# Reshaping a minibinder's interface with YbeY

The starting design is a 64-residue minibinder that lays two helices against endoribonuclease YbeY from Oscillatoriophycideae.

Starting design: MTLAEELQIAYREAIAIRRDGAHESKRVVKEHPELKDEYAEIVKKATDNVIFYKFLYLQALKNQ

Target: MDCEIFVENNSGLDLPELAIAPWENHLNRWLGELAGELPPADGYELTLRFTHDGEIQALNHQYRQKDQPTDVLSFAALEDNFGSPLPPGEALYLGDIIVSVDTAQRQAQEQNHSLQTELGWLVSHGLLHLLGWDHPDEDQLLQMLNRQGVLLRNVQLIP

In silico complex, binder last:
């Protein structure tokens, strides 16, 4: 499976947990694990942006009409229902995952685990939302969390 | 062509421009690491445009 992951660090922080290559590798492996849930395509693309509370609050306000920070936002391309097949050889864009590192740091501390682990939970959550997962009730939330756990274990972000 | 159809094209073009920019950034920064911050800003702005045109396209669909 041909996947191209674009990782951007707009957090203002230079932390090893934000290194580009590990996140490219994690997301590539996760898309391989999730391949049966992807529309058929010659390749896939997505963007992961690490950011700060100020930017994610502005995005949340502008695009979700909520003037507050959040931990993760996903802008799924698949929800657009493009309707037309892509030209041969063209990769299917899955969308954008935006994570506030500021919020992730606070949540990691509250949850008593590493920033790297917290980012794993947030990025995997955003990825599943790009693929159409949602959790309107407790059962679907549990299914989503269980699937995220499998993804995180596959890349040793949790035991 | 409807406004929504025009914006869908613009959205697909924004995705392609971002992809090309990200590839160019990798090539140039490998040879010229001093341009890393300049190219990171270019790619960031390209991603901002992808998100922006997605929003405009969805708004146009609602208004049909």
């Amino acid at each position: 499976m041909d996947c191209e992951i674009f990782v951007e660090n707009n957090s203002g922080l230079d932390l090893p947990e934000l290194a580009i290559a590990p996140w490219e590798n994690h997301l590539n492996r996760w898309l391989g694990e999730l391949a049966g849930e992807l529309p058929p395509a010659d390749g896939y693309e997505l963007t992961l942006r690490f950011t700060h509370d100020g930017e994610i609050q502005a995005l949340n306000h502008q695009y979700r009409q909520k003037d507050q920070p959040t931990d993760v936002l996903s802008f799924a391309a698949l929800e657009d229902n493009f309707g037309s097949p892509l030209p041969p050889g063209e990769a299917l864009y899955l969308g954008d995952i935006i994570v506030s590192v500021d919020t992730a740091q606070r949540q990691a501390q509250e949850q008593n685990h590493s920033l790297q682990t917290e980012l794993g939970w947030l990025v995997s959550h955003g990825l599943l939302h790009l693929l159409g997962w949602d959790h309107p009730d407790e059962d679907q939330l549990l299914q989503m969390l269980n699937r995220q756990g499998v993804l995180l274990r596959n890349v040793q972000l949790i035991p | 062509m409807t406004l929504a159809e025009e914006l869908q094209i613009a959205y697909r073009e924004a995705i392609a421009i971002r992809r090309d920019g990200a590839h160019e950034s990798k090539r140039v920064v490998k040879e010229h690491p001093e341009l890393k911050d300049e190219y990171a800003e270019i790619v960031k702005k390209a991603t901002d445009n992808v998100i922006f045109y997605k929003f405009l396209y969805l708004q146009a669909l609602k208004n049909q």

Helix 1 runs from the target's Phe82, past Tyr93, to the strand carrying Glu4 and Phe6. Helix 2 crosses the target's Glu8 and Arg49, sets its own Ile51 against Tyr63, Phe75 and Asp96, and reaches the loop bearing Glu79. Every structure and effect on binding here is a computational judgment, not a measurement.

Each step modifies the reference, meaning the best design so far, and is compared with it.

## The strands and the acidic loop

The first step changes histidine 23 to arginine, valine 43 to methionine and lysine 54 to arginine. Following these replacements, the target is predicted to be bound better, and this becomes the reference. Arg23 turns a hydrogen bond with target Glu4 into a salt bridge, Met43 reaches target Phe6, and Arg54 pairs with target Asp80 as well as Glu79. Any of the three may contribute.

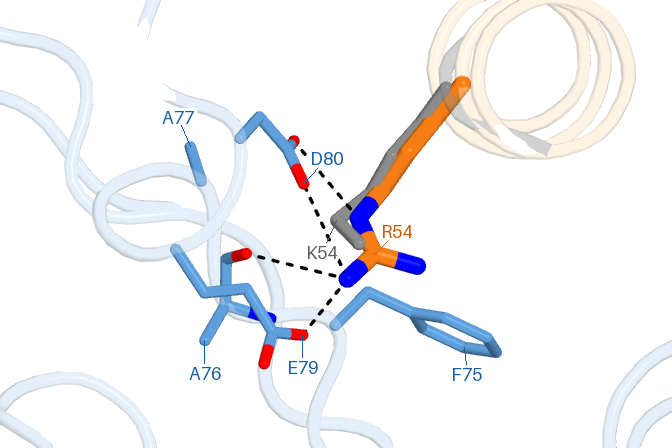
Lysine 54 to arginine, with the old side chain gray, the new one orange, and target residues including Phe75, Glu79 and Asp80 blue. These views use one predicted model apiece and draw its polar contacts as dashes; only those that persist from model to model count as bonds in the text.

With arginine 12 to lysine, threonine 47 to aspartate and leucine 58 to tyrosine, the modelled hold loosens greatly, so the reference stays. The binder's Thr47 hydrogen-bonds to target Glu8, whereas aspartate brings a like charge, a plausible penalty. Position 12 also loses target Phe82, while Tyr58 gains a backbone hydrogen bond to target Ala76.

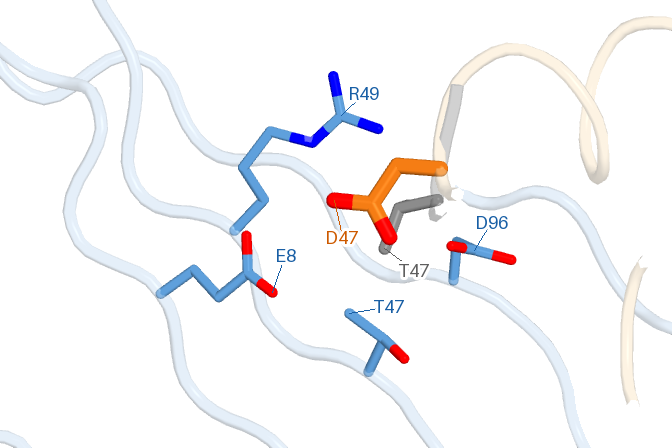
Binder threonine 47 to aspartate, near target Glu8 and Arg49.

Changing tyrosine 11 to phenylalanine, arginine 12 to lysine and arginine 23 to tryptophan is expected to leave binding about as is, and none is kept. Phe11 and Lys12 still touch target Phe82. Position 11's hydrogen bond to target Asp80 and position 23's salt bridge to Glu4 disappear, suggesting that neither is essential.

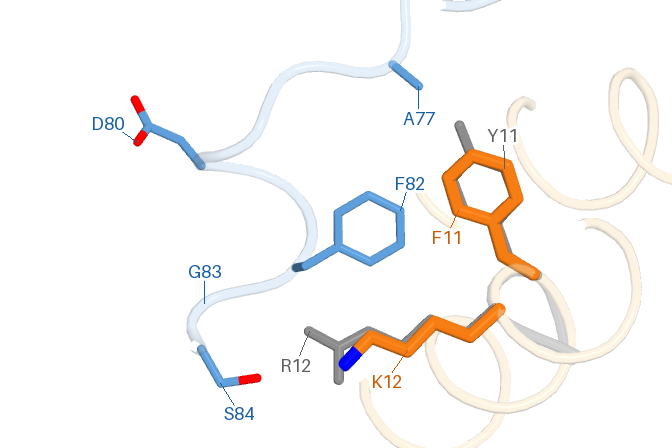
Tyrosine 11 to phenylalanine and arginine 12 to lysine, near target Asp80 and Phe82.

After glutamine 8 to tryptophan, predicted binding roughly matches the reference, which stands. The indole rests on target Phe82 without glutamine's hydrogen bond to its backbone, apparently an even trade.

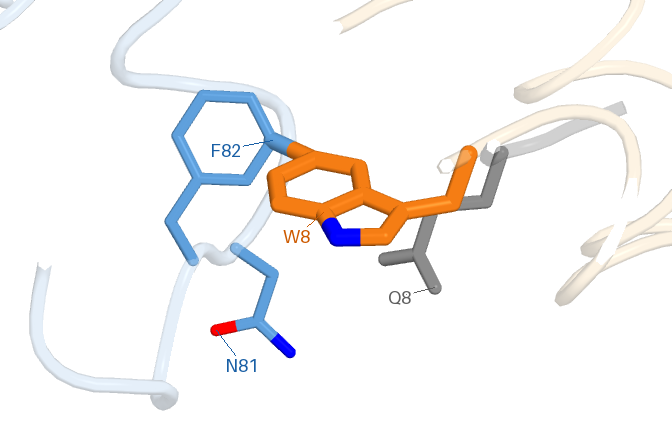
Glutamine 8 to tryptophan, beside target Asn81 and Phe82.

With arginine 18 to glutamine, lysine 45 to arginine and phenylalanine 55 to histidine, the computed hold tightens, and all three are carried forward. Gln18 keeps a hydrogen bond to the target's Thr47 and exchanges contact with Phe6 for packing and hydrogen bonding with Tyr93. His55 lies against target Tyr63 just as phenylalanine does, and neither residue at 45 makes lasting contact. Their separate contributions are unknown.

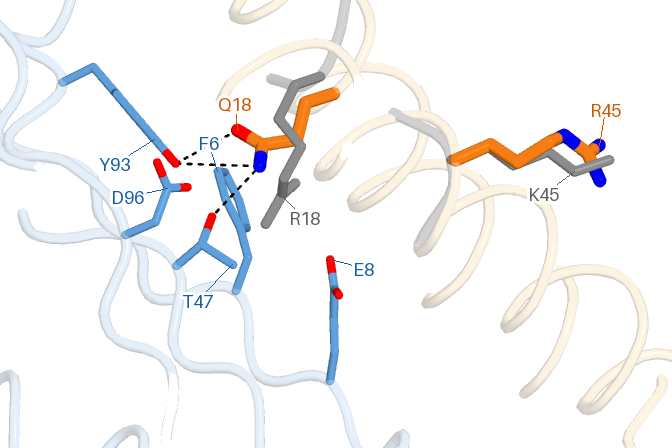
Arginine 18 to glutamine and lysine 45 to arginine, with target Phe6, Thr47 and Tyr93.

## The rim of the interface

Changing tyrosine 57 to histidine is expected to make little difference, so tyrosine stays. Contact shifts from target Leu78 to Asp80, suggesting that this loop accommodates either ring.

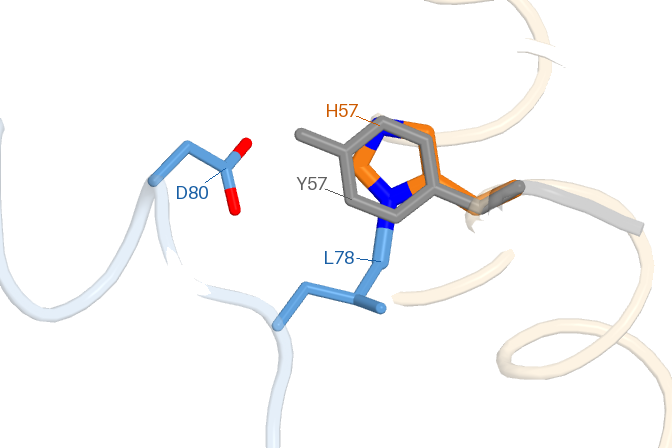
Tyrosine 57 to histidine, beside target Leu78 and Asp80.

Following aspartate 20 to histidine, the target is predicted to be bound better, giving a new reference. Neither residue touches the target consistently, so direct contacts do not explain the gain. Removing a negative charge may suit this acidic surface.

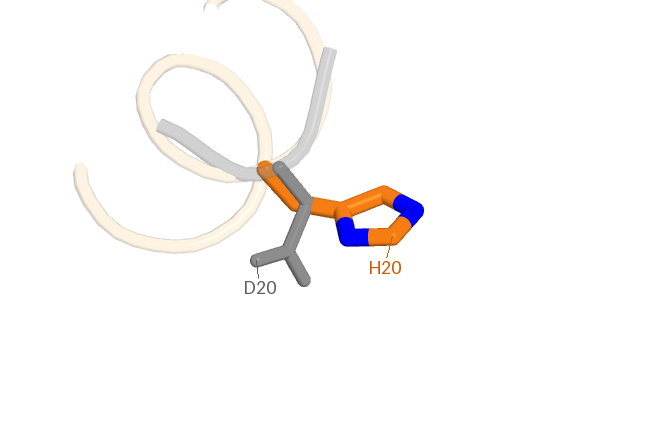
Aspartate 20 to histidine, with no target residue near enough to show.

## The face of helix 2

With isoleucine 51 to arginine, the modelled hold loosens sharply, and isoleucine stays. Arginine keeps the contacts with target Tyr63 and Phe75 and even forms a salt bridge with Asp96, but it approaches the target's Arg49. Repulsion and the cost of burying a charge probably outweigh the new pairing.

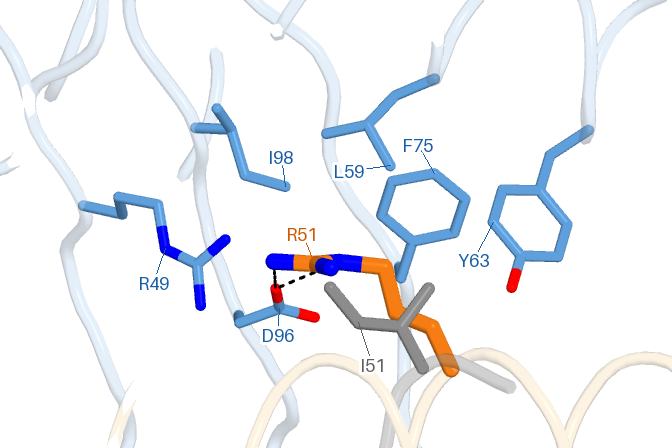
Isoleucine 51 to arginine, among target Arg49, Tyr63, Phe75 and Asp96.

Changing aspartate 48 to tyrosine, isoleucine 51 to lysine and arginine 54 to tyrosine is expected to weaken binding greatly, and the set is dropped. The variant cannot be placed reliably, so its contacts are unknown. Likely causes are the charge at 51 and removal of the salt-bridge partners of target Arg49 and Glu79.

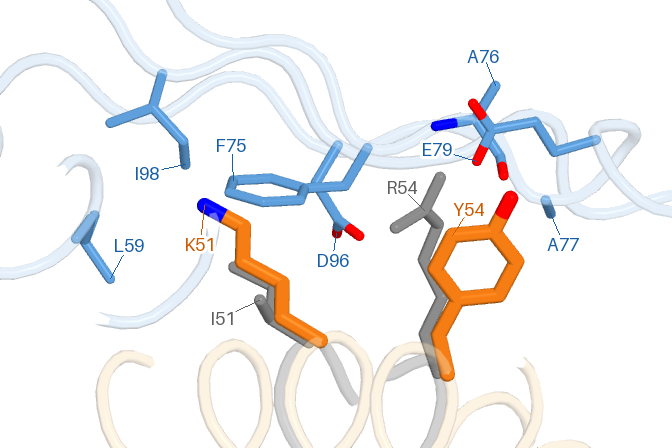
Arginine 54 to tyrosine and isoleucine 51 to lysine, laid onto the earlier pose near target Phe75, Glu79 and Asp96.

After methionine 43 to serine, predicted binding is worse, and methionine is retained. Serine loses the packing against target Phe6 and only grazes Glu8. This lone replacement suggests that a long, nonpolar side chain is useful here.

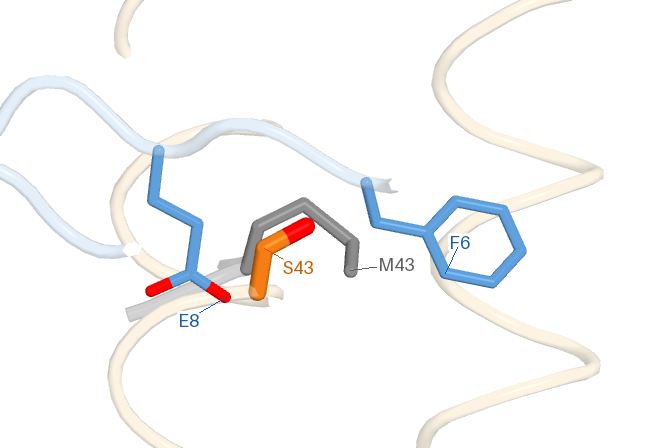
Methionine 43 to serine, near target Phe6 and Glu8.

With glutamine 8 to arginine, methionine 43 to alanine and lysine 44 to serine, the computed hold loosens, leaving the reference in place. Alanine also falls short of target Phe6. Ser44 hydrogen-bonds to target Asn10 and Arg49 but gives up lysine's salt bridge with Glu55, and Arg8 finds no stable partner.

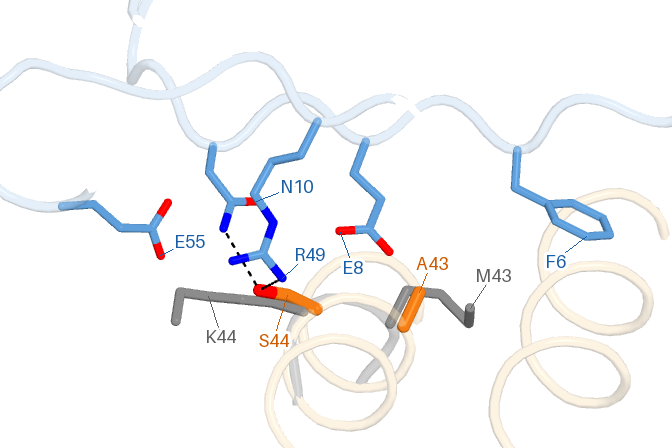
Lysine 44 to serine and methionine 43 to alanine, with target Phe6, Asn10, Arg49 and Glu55.

Changing valine 50 to tyrosine, arginine 54 to leucine and histidine 55 to isoleucine is expected to weaken binding severely, and none is adopted. No dependable pose emerges. Leucine cannot reproduce arginine's polar bonds to target Ala76 and Glu79, though added bulk at 50 or losing the ring beside target Tyr63 could also matter.

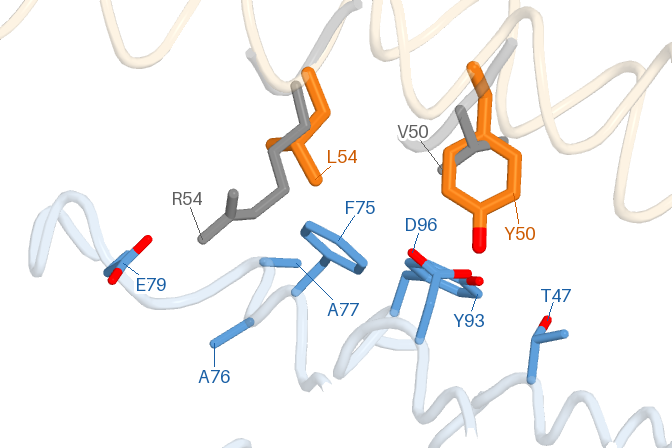
Arginine 54 to leucine and valine 50 to tyrosine, laid onto the earlier pose near target Phe75, Glu79 and Tyr93.

## Around the target's Tyr93

Following arginine 12 to glutamine, glutamine 18 to methionine and isoleucine 51 to valine, the target is predicted to be bound far worse, so the reference stands. Gln12 makes no lasting contact, and Met18 trades a hydrogen bond to the target's Thr47 for packing there and on Tyr93. Val51 keeps isoleucine's partners but may fill the space less well. These contacts do not clearly explain so large a loss.

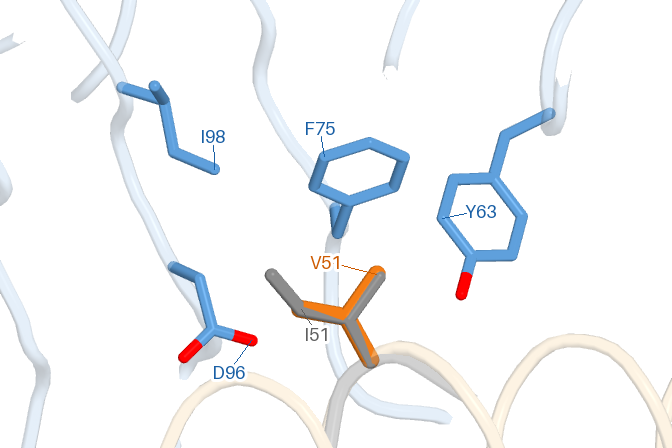
Isoleucine 51 to valine, among target Tyr63, Phe75 and Asp96.

With arginine 19 to leucine, tyrosine 57 to leucine and leucine 58 to valine, the modelled hold loosens greatly, and the set is discarded. Arg19 forms a salt bridge with target Glu45 and hydrogen-bonds to the target's Thr47 and the backbone of Glu4 and Leu46. Leucine preserves only the packing on Glu45 and Tyr93, probably a costly exchange. Position 57 also loses its hydrogen bond to target Asp80, as Leu57 and Val58 settle against target Leu78.

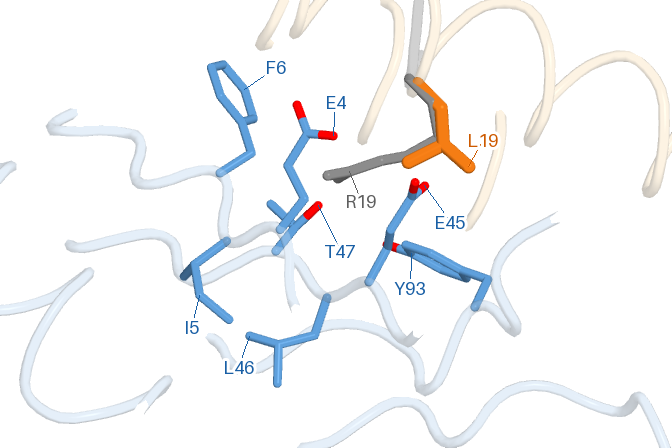
Arginine 19 to leucine, near target Glu4, Glu45, Leu46, Thr47 and Tyr93.

Changing valine 50 to arginine is expected to leave binding much as it is, so valine stays. Valine only brushes the target, whereas arginine bonds with its Thr47, Tyr93 and Asp96. Losses elsewhere, including Arg54's salt bridge to target Glu79, may cancel those gains.

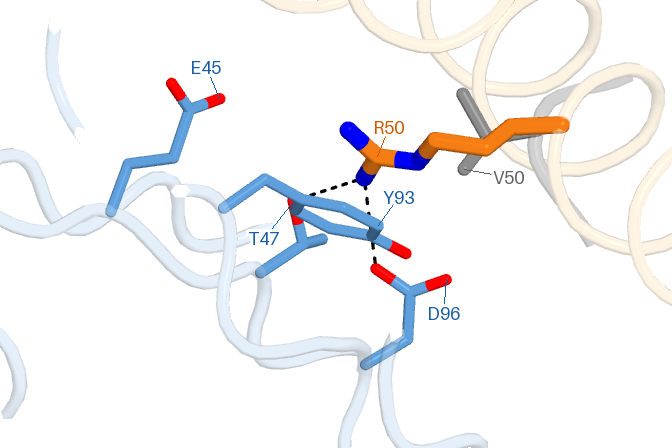
Valine 50 to arginine, beside target Thr47, Tyr93 and Asp96.

After isoleucine 15 to arginine, arginine 19 to aspartate and histidine 55 to isoleucine, predicted binding is far worse, and nothing is kept. The binder's placement becomes uncertain. In the reference arrangement, Asp19 would face the like charge of target Glu45, and Arg15 would replace a nonpolar contact with target Tyr93.

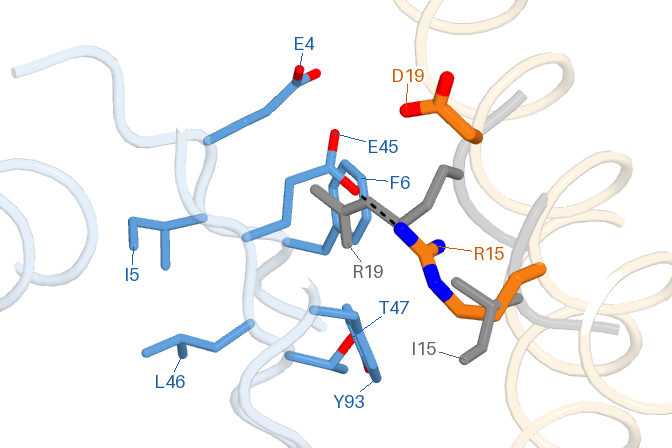
Arginine 19 to aspartate and isoleucine 15 to arginine, with target Glu4, Glu45 and Tyr93.

## Polar contacts on the flanks

With tyrosine 11 to arginine, lysine 44 to methionine and threonine 47 to serine, the computed hold loosens, and the reference remains. Arg11 gains a salt bridge with target Asp80, but Met44 forfeits one with Glu55. Ser47 keeps the hydrogen bond to target Glu8 yet no longer rests on Arg49, perhaps for lack of threonine's methyl group.

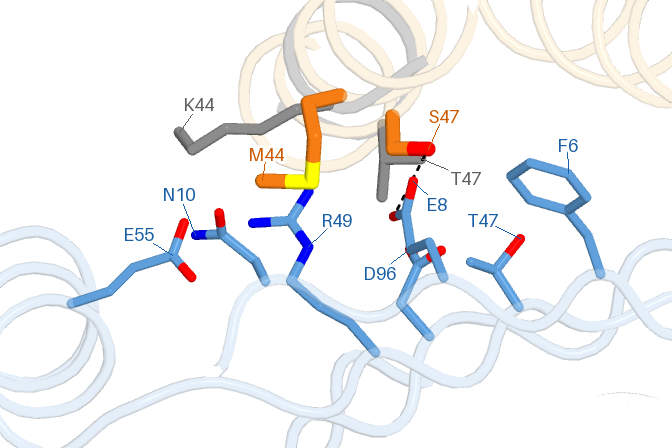
Binder lysine 44 to methionine and threonine 47 to serine, near target Glu8, Arg49 and Glu55.

Changing arginine 12 to threonine, arginine 23 to asparagine and arginine 54 to phenylalanine is expected to weaken binding greatly, and the variant is set aside. Thr12 has no steady partner, and Asn23 loses the salt bridges to target Glu4 and Glu45. Phe54 touches target Ala76 and Ala77 without arginine's polar bonds. Removing three positive charges probably suits this acidic target poorly.

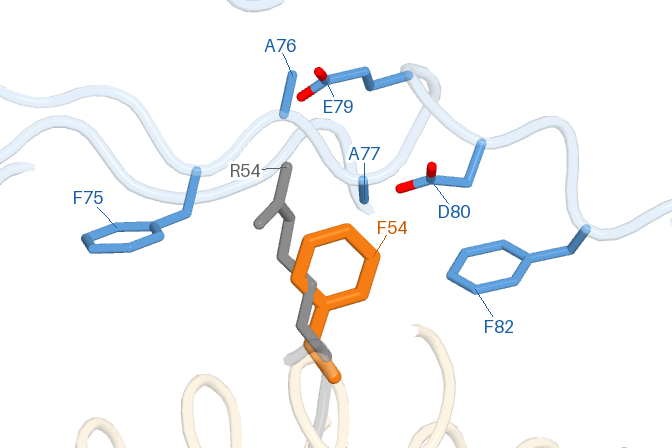
Arginine 54 to phenylalanine, near target Ala76, Ala77 and Glu79.

## The whole interface

The best design carries Gln18, His20, Arg23, Met43, Arg45, Arg54 and His55. It is predicted to bind far better than the start, with a confidently modelled interface.

Final design: MTLAEELQIAYREAIAIQRHGARESKRVVKEHPELKDEYAEIMKRATDNVIFYRHLYLQALKNQ

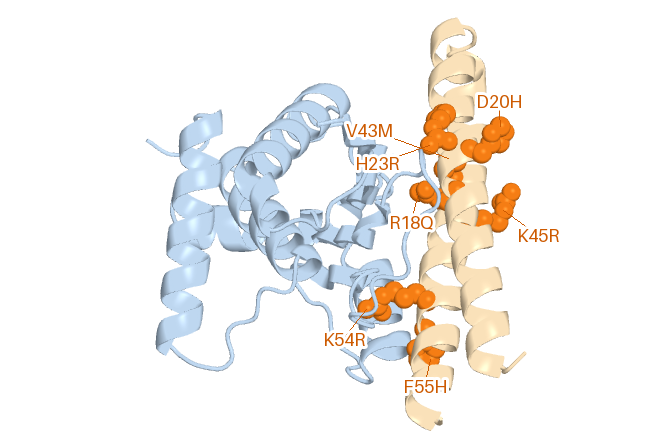
The final complex, with the target pale blue, the binder pale orange and the side chains that differ from the start as orange spheres.

The predictions favor nonpolar packing surrounded by matched charges. Single replacements support isoleucine at binder position 51 against target Tyr63 and Phe75, methionine at 43 against Phe6, and histidine over aspartate at 20. Combined replacements suggest, less certainly, arginine at 19 for target Glu45, a positive residue at 54 for Glu79, and the binder's Lys44, Thr47 and Asp48 for the patch around target Glu8, Arg49 and Glu55.

Binder positions 8, 50 and 57 each tolerate an alternative without predicted gain. The changes to avoid appear to be a positive charge at 51, small side chains at 43, acids at 19 or 47, and hydrophobic replacements for the arginines at 19 and 54.